A nanobody against a SnoaL-like domain

How can a few loops grip a surface that is partly greasy and partly charged? That was the problem posed by this SnoaL-like domain-containing protein from Bacillaceae. The site joined a helix to neighboring strands, mixing hydrocarbon side chains with acids, an arginine and backbone groups available for hydrogen bonding. Every complex described here was modeled, so the binding outcomes are predictions rather than measurements.

The target sequence was MTFRQALTFHLNSVMKKNITDFDSTIHPVSISLVLGNGKLIQSREEFIRFHEDWFADNDWCIEFEVINTRETEQMASALLYVHYDDFDEKGNPYQLNYYLHLLFENVNGKWLLVFDQNTNIR

The starting nanobody was QVQLQESGGGLVQPGGSLRLSCAASGDTSSIYLMGWYRQAPGHQRELVAVKGRRGLTYYTESVKGRFTISRDNARKMVYLQMNSLKPEDTAVYYCNAGLLGIIGLDESDFDYWGQGTQVTVSS

A model of the two together, with the target as the first chain:
């Protein structure tokens, strides 16, 4: 599987809210998530639980623009622009746009996510 | 299968306007992205504009502020309003459709292509 195929599979698992497919793209030991508010998650269990809770919400939708990628034999990264739409606690629609940086490690021919960083656009 | 049919091309003077239309037919319920590529003589195809089903909107830098993409899901149409046209905008314009809400990798983001419509901006 090429990095491009792995990136597409990972992003599509988020778009479809498929936690089983999503989990299959995450490194078995090493994963870090930096949220837009600066919160750091480094527990794989907490990382998966965070996404389980998020994917259970049917109200939001997400779309991706790949800005650039970098790839070596062992590591690859993608910088993305994200369009996210949802509803606030009052039921009003709102939209967010932010940058997403993903880092993947090649583990025996499989590209697995090791780092996920979100940066809000002010 | 999806078929795309462009219309609205033609000859226009610099500063003029044209509106391109693209009608989608067939199994259109699977379409997520609709957009436009263009190809000038002697140049590679370039992505011009894309509209996602949910609000993702892309414009190449050279057309920002002059071109507007819009989408009518009920009529299965996408439009490109082209204002303040320049000779550099002269190209064959292709309507495109893609099945995933991901853009920016390459032309394979788009699964279906129209046959193209010529836009000529002559001084």
């Amino acid at each position: 599987m090429t990095f491009r195929q792995a990136l597409t599979f990972h992003l599509n698992s988020v778009m479809k809210k498929n936690i089983t497919d999503f989990d299959s793209t995450i490194h078995p030991v090493s994963i870090s998530l930096v949220l837009g508010n600066g919160k750091l998650i480094q527990s794989r269990e907490e990382f998966i639980r965070f996404h389980e809770d998020w994917f259970a919400d049917n109200d939001w939708c997400i779309e991706f623009e790949v800005i650039n990628t970098r790839e070596t034999e062992q590591m690859a990264s993608a910088l993305l622009y994200v369009h996210y739409d949802d509803f606030d606690e009052k039921g009003n629609p709102y939209q967010l746009n932010y940058y997403l940086h993903l880092l993947f490690e090649n583990v025996n021919g499989k590209w697995l996510l090791v780092f996920d960083q979100n940066t809000n656009i002010r | 299968q999806v078929q795309l049919q462009e219309s609205g091309g033609g000859l226009v003077q610099p500063g003029g306007s044209l509106r391109l239309s693209c009608a989608a037919s067939g199994d259109t319920s699977s379409i997520y992205l609709m957009g436009w590529y263009r190809q000038a003589p002697g140049h590679q195809r370039e992505l011009v504009a894309v509209k996602g089903r949910r609000g993702l909107t892309y414009y190449t830098e050279s057309v920002k502020g002059r071109f507007t993409i819009s989408r009518d899901n009920a009529r299965k149409m996408v439009y490109l309003q082209m204002n303040s046209l320049k000779p550099e905008d002269t190209a064959v314009y292709y309507c495109n459709a893609g099945l995933l809400g991901i853009i920016g990798l390459d032309e394979s983001d788009f699964d279906y292509w129209g046959q193209g419509t010529q836009v000529t901006v002559s001084s």

Numbering runs sequentially along each chain, without an antibody scheme. At the outset, the nanobody's CDR3 paired its backbone with target Phe64 and Val66 and reached across to the helix, while CDR2 gathered around target Glu63. All mutations were in the nanobody, each variant being built on the best design so far, the baseline.

Consider G55Y/I102Q. Gly55 in CDR2 had grazed target Glu63 and His83, and Ile102 in CDR3 had rested against Thr8, Leu11, Met15 and Phe64. Predicted binding worsened sharply, and no reliable pose emerged. A polar amide may have suited that greasy patch poorly, or tyrosine may have crowded CDR2; the pair could not be separated.

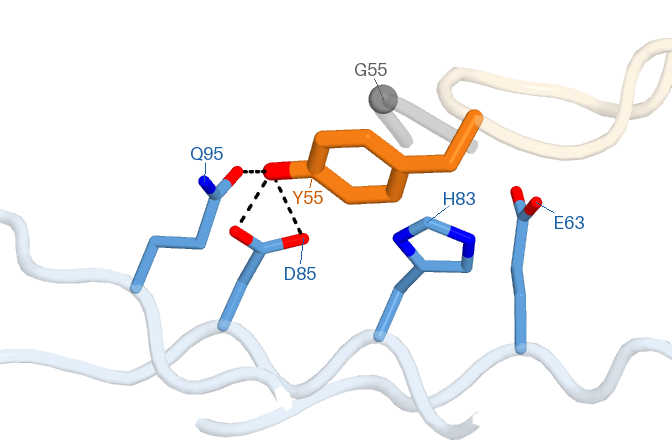
G55Y is shown near target Glu63, His83, Asp85 and Gln95, with the old side chain gray, the new one orange and target residues blue. The close-ups each come from a single predicted structure, whose polar contacts are dashed; the description keeps to bonds found in a majority of the models.

S108E changed a CDR3 serine that lightly touched target Arg4. Relative to the baseline, it was predicted to bind far worse. An acid near arginine sounds attractive, but the model found no convincing complex, leaving the loss unexplained.

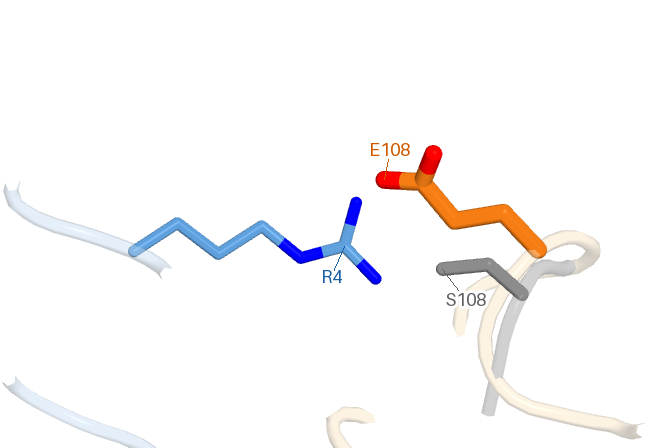
S108E is overlaid on the earlier pose beside target Arg4.

L100Y replaced a CDR3 leucine that skimmed Thr8 and Asn12 on the target helix. It greatly weakened the predicted association, and the placement became uncertain. Perhaps leucine supported the loop's shape in a way that a broad ring could not.

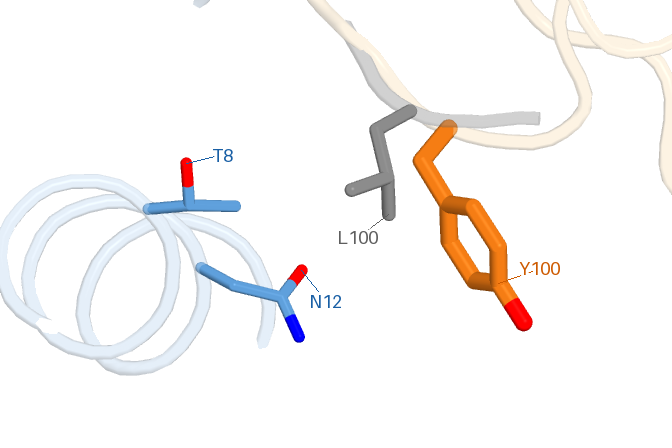
L100Y is overlaid on the earlier pose near target Thr8 and Asn12.

Now take G104A/L105R in CDR3, where Gly104 had brushed target Val66 and Leu105 had leaned on Arg4 and Val66. Predicted binding improved, and this became the baseline. Ala104 packed against Val66, while Arg105 formed a salt bridge with target Glu65. Either the added methyl group or the complementary charge could have helped.

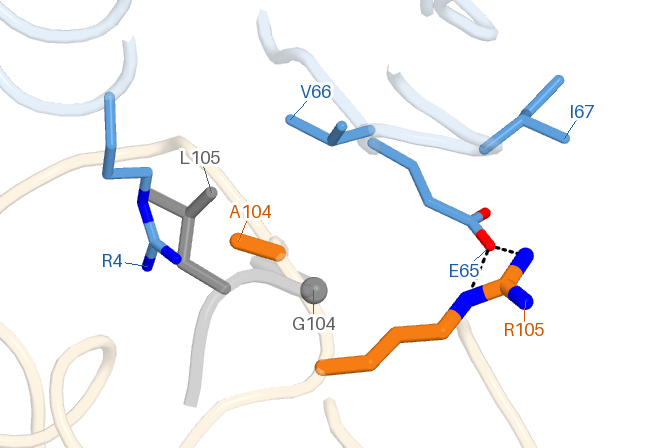
G104A/L105R is shown with target Arg4, Glu65, Val66 and Ile67, the old binder laid onto the new pose.

Y32K exchanged a CDR1 tyrosine that lay against target Glu63. The variant was predicted to bind better than the baseline, and it was carried forward. Lys32 made only glancing contact with Glu63, so direct contacts did not explain the gain, although a positive charge might have suited the acidic surroundings.

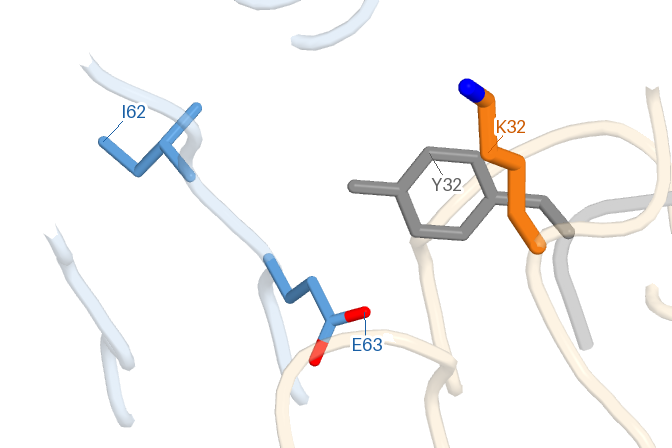
Y32K is shown beside target Ile62 and Glu63.

L100S/G101D altered the leucine near target Thr8 and Asn12, along with a glycine whose backbone hydrogen-bonded to target Phe64. The computed association was much weaker, with no dependable pose. Serine may have removed support from CDR3, or aspartate may have disturbed a backbone shape that glycine allowed.

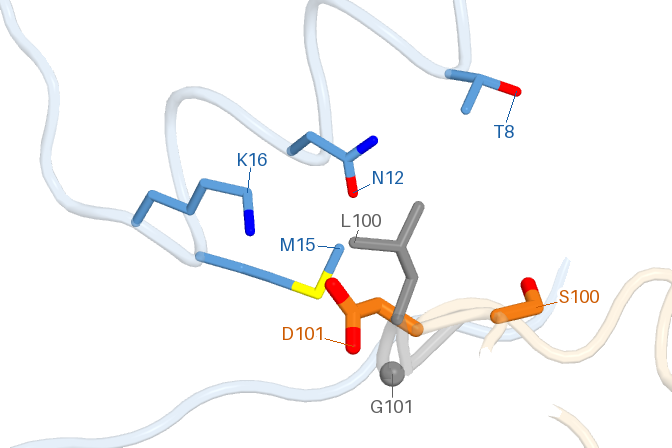
L100S/G101D is shown near target Thr8, Asn12, Met15 and Lys16.

Consider next L56A/L100D/D106S. Leu56 in CDR2 had bonded through its backbone to target Glu63 and nestled against Glu63, Phe64, Glu65, Tyr81 and His83. Leu100 had skimmed the helix, and Asp106 in CDR3 had formed a salt bridge with target Arg4. Predicted binding fell steeply, and no pose was trustworthy. Removing hydrophobic bulk and a charge partner together offered several plausible causes.

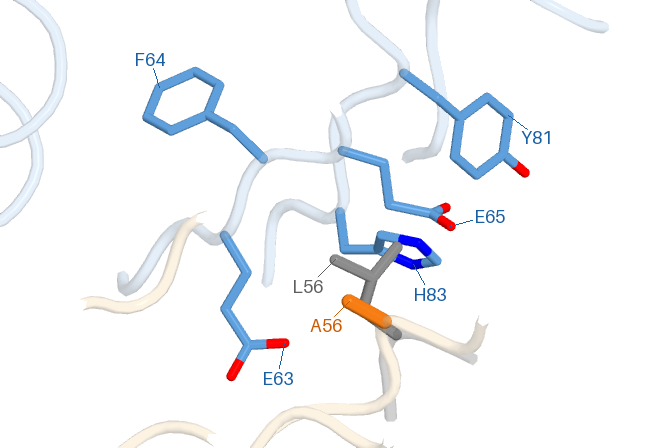
L56A is shown with target Glu63, Phe64, Glu65, Tyr81 and His83.

R53D reversed the charge of a CDR2 residue that made a backbone hydrogen bond to target Glu63. It was expected to bind about as well as the baseline, which stayed in place. Asp53 kept that bond despite bringing a like charge near Glu63, suggesting that the backbone mattered more here than the side chain.

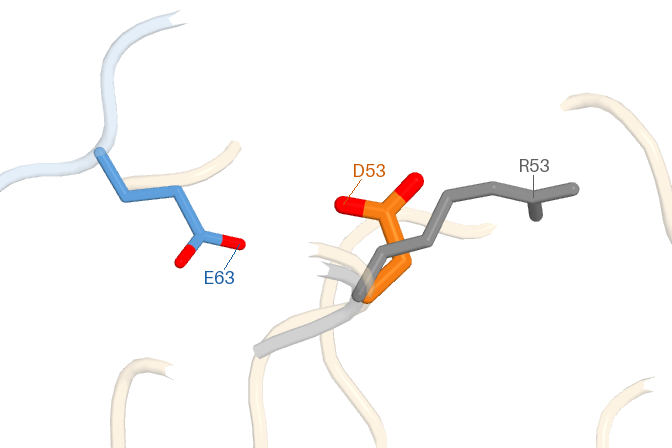
R53D is shown beside target Glu63.

R53K/L56F/S108G changed that same arginine, the leucine nestled against the target strands, and the serine near target Arg4. The modeled association weakened drastically, and the nanobody found no clear placement. Since position 53 had tolerated even aspartate, the rigid ring at 56 or the flexible glycine at 108 seemed likelier causes.

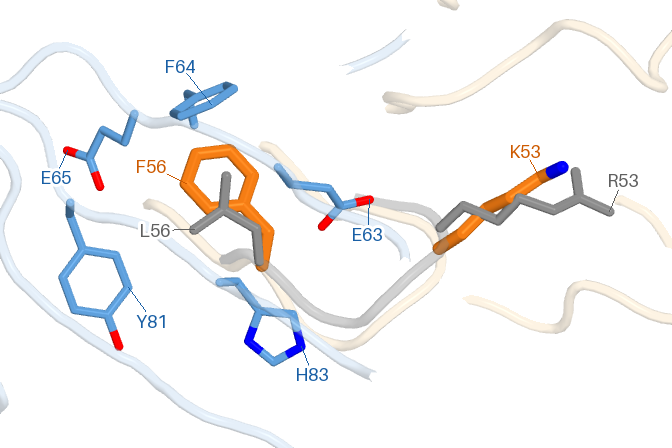
R53K and L56F are overlaid on the earlier pose with target Glu63, Phe64, Glu65, Tyr81 and His83.

Then came G52A, adding a methyl group to a CDR2 glycine that grazed target Glu63. Predicted binding was far worse. Ala52 still only grazed Glu63, but nanobody Arg54 and Leu56 lost their backbone hydrogen bonds to target His83 and Glu63, respectively, and Ala104 came away from Val66. In this baseline, the methyl apparently shifted the loops.

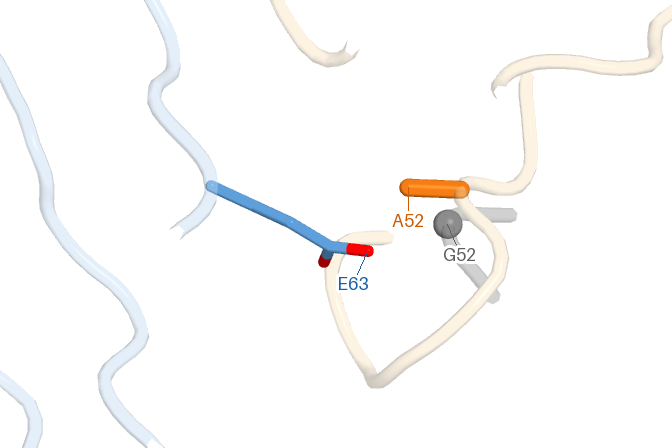
G52A is shown beside target Glu63.

G52L put a larger, branched side chain at the same spot by target Glu63. It was predicted to bind far worse than the baseline, and no credible pose was found. Leucine may have needed more room than the loop could offer.

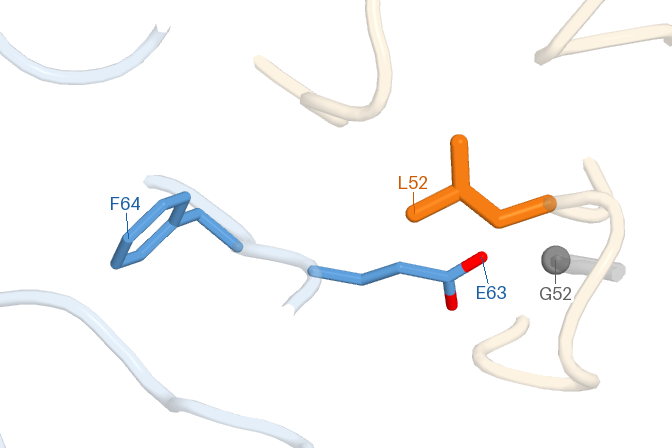
G52L is shown near target Glu63 and Phe64.

T28I/L99S/A104Y changed Thr28 in CDR1 and Leu99 in CDR3, neither in steady contact with the target, and the alanine against target Val66. It strengthened the predicted association and became the baseline. Tyr104 packed against Arg4 and Val66 and hydrogen-bonded to Thr8, while nanobody Gly55 gained a backbone hydrogen bond to Glu63. Ile28 and Ser99 still made no lasting contact. A ring linking helix and strand was an appealing explanation, though tyrosine was never tried alone.

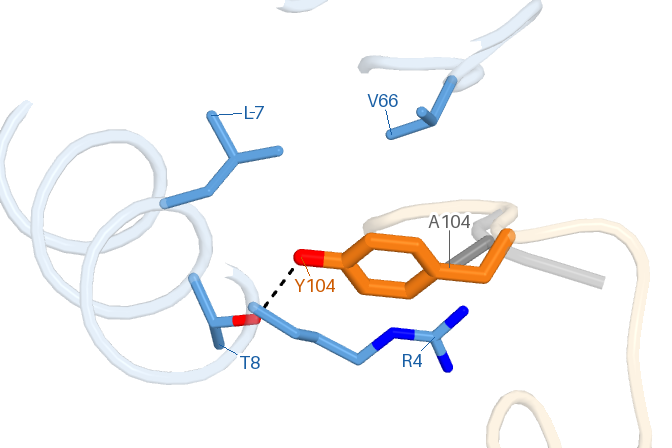
A104Y is shown among target Arg4, Leu7, Thr8 and Val66.

Consider M34Y/G52A/R53D. Met34 in CDR1 had no steady target contact, while Gly52 grazed target Glu63 and Arg53 bonded to it through the backbone. Predicted binding was essentially unchanged, and the baseline stood. Tyr34 stayed clear of the target, and both CDR2 contacts persisted. Alanine at 52 was therefore tolerable here, perhaps because of the accompanying mutations or the newer baseline.

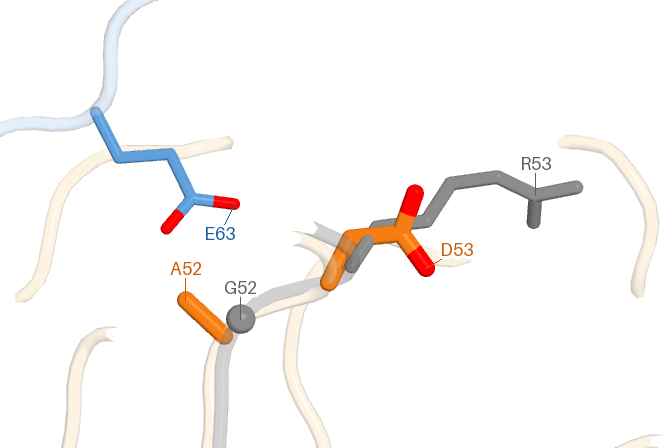
G52A and R53D are shown beside target Glu63.

L33K/G52A/R53D combined that CDR2 pair by target Glu63 with a change at Leu33, another CDR1 residue without steady contact. It was expected to bind about the same, and was not kept. Lys33 did not engage the target, Ala52 now packed against Glu63, and Asp53 retained its backbone bond. Again, the cost of alanine appeared to depend on context.

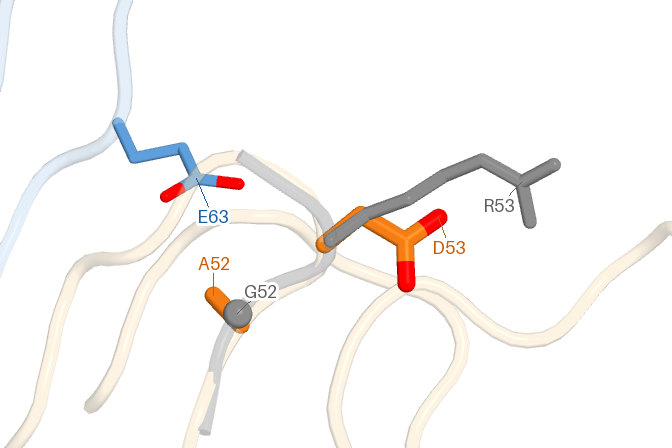
G52A and R53D, from the variant containing L33K, are shown with target Glu63.

R105L/D106G replaced the CDR3 residues that formed salt bridges with target Glu65 and Arg4. The computed association weakened severely. Leu105 paired its backbone with Val66 and packed against Ile67, but Gly106 made no steady contact. Nanobody Arg54 also lost its hold on Glu63 and its salt bridge with Asp85. The new contacts apparently could not compensate for the lost charge pairs.

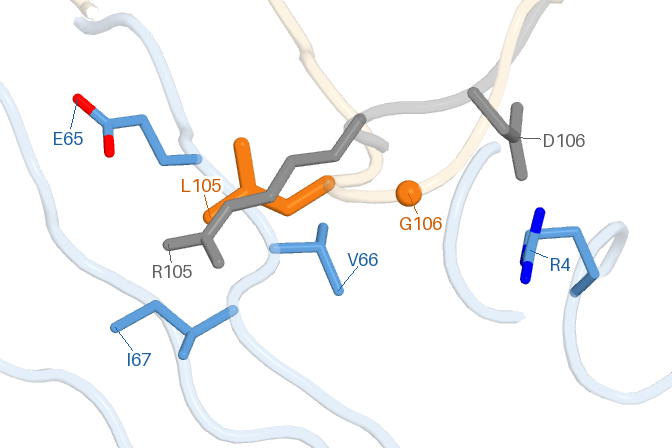
R105L/D106G is shown with target Arg4, Glu65, Val66 and Ile67.

Now take R53H/I103V/Y104S. Arg53 had bonded to target Glu63, Ile103 had paired its backbone with Phe64 and Val66 while resting on Glu65, and Tyr104 had spanned Arg4, Thr8 and Val66. Predicted binding worsened, and the baseline held. His53 and Val103 preserved their predecessors' contacts. Ser104 still packed against Val66 and now hydrogen-bonded to Arg4, but no longer bonded to Thr8. Nanobody Leu56 also lost contact with Glu65, and Ser108 lost its hydrogen bond to Arg4. Losing the ring was a plausible cause, though not an isolated one.

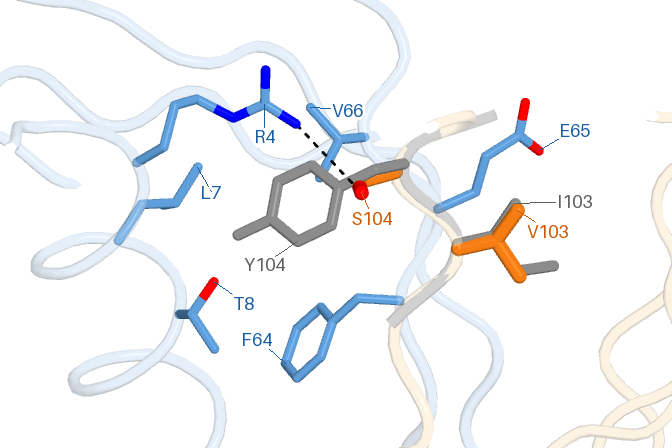
I103V and Y104S are shown with target Arg4, Leu7, Thr8, Phe64, Glu65 and Val66.

The best design overall carried T28I/Y32K/L99S/G104Y/L105R. It was predicted to bind far better than the start, with a confidently modeled interface.

Its sequence was QVQLQESGGGLVQPGGSLRLSCAASGDISSIKLMGWYRQAPGHQRELVAVKGRRGLTYYTESVKGRFTISRDNARKMVYLQMNSLKPEDTAVYYCNAGSLGIIYRDESDFDYWGQGTQVTVSS

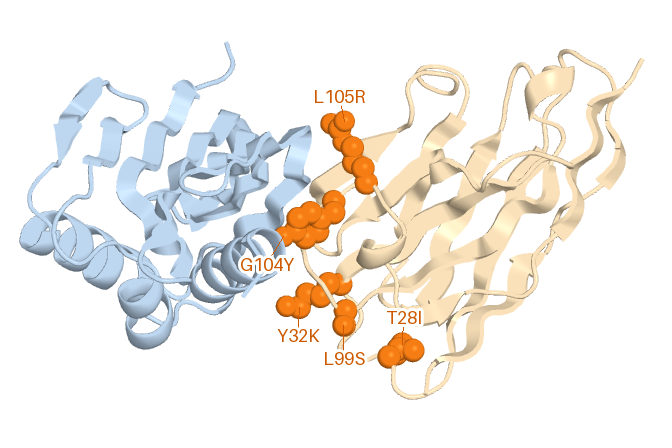
The whole final complex is shown with the target pale blue, the binder pale orange and side chains differing from the start as orange spheres.

So what did this target want? The predictions favored a nanobody that paired the backbone of Ile103 with target Phe64 and Val66, and used the backbone of residues 53 to 56 to hold Glu63. Aliphatic side chains flanked those bonds, Ile102 against the target's Thr8, Leu11 and Met15, and Leu56 against its strands. Tyr104 supplied a ring and a hydroxyl between helix and strand. Charges were matched, with nanobody Arg54 facing Asp85, Arg105 facing Glu65 and Asp106 facing Arg4, and lysine was preferred to tyrosine at 32.

The predictions also favored keeping Leu100 and Ser108, modest as their contacts first looked, and glycine as the safest choice at 52, while position 53 was more forgiving. They argued against leucine at 52, tyrosine at 100, glutamate at 108, and giving up the CDR3 salt bridges for hydrophobic contact.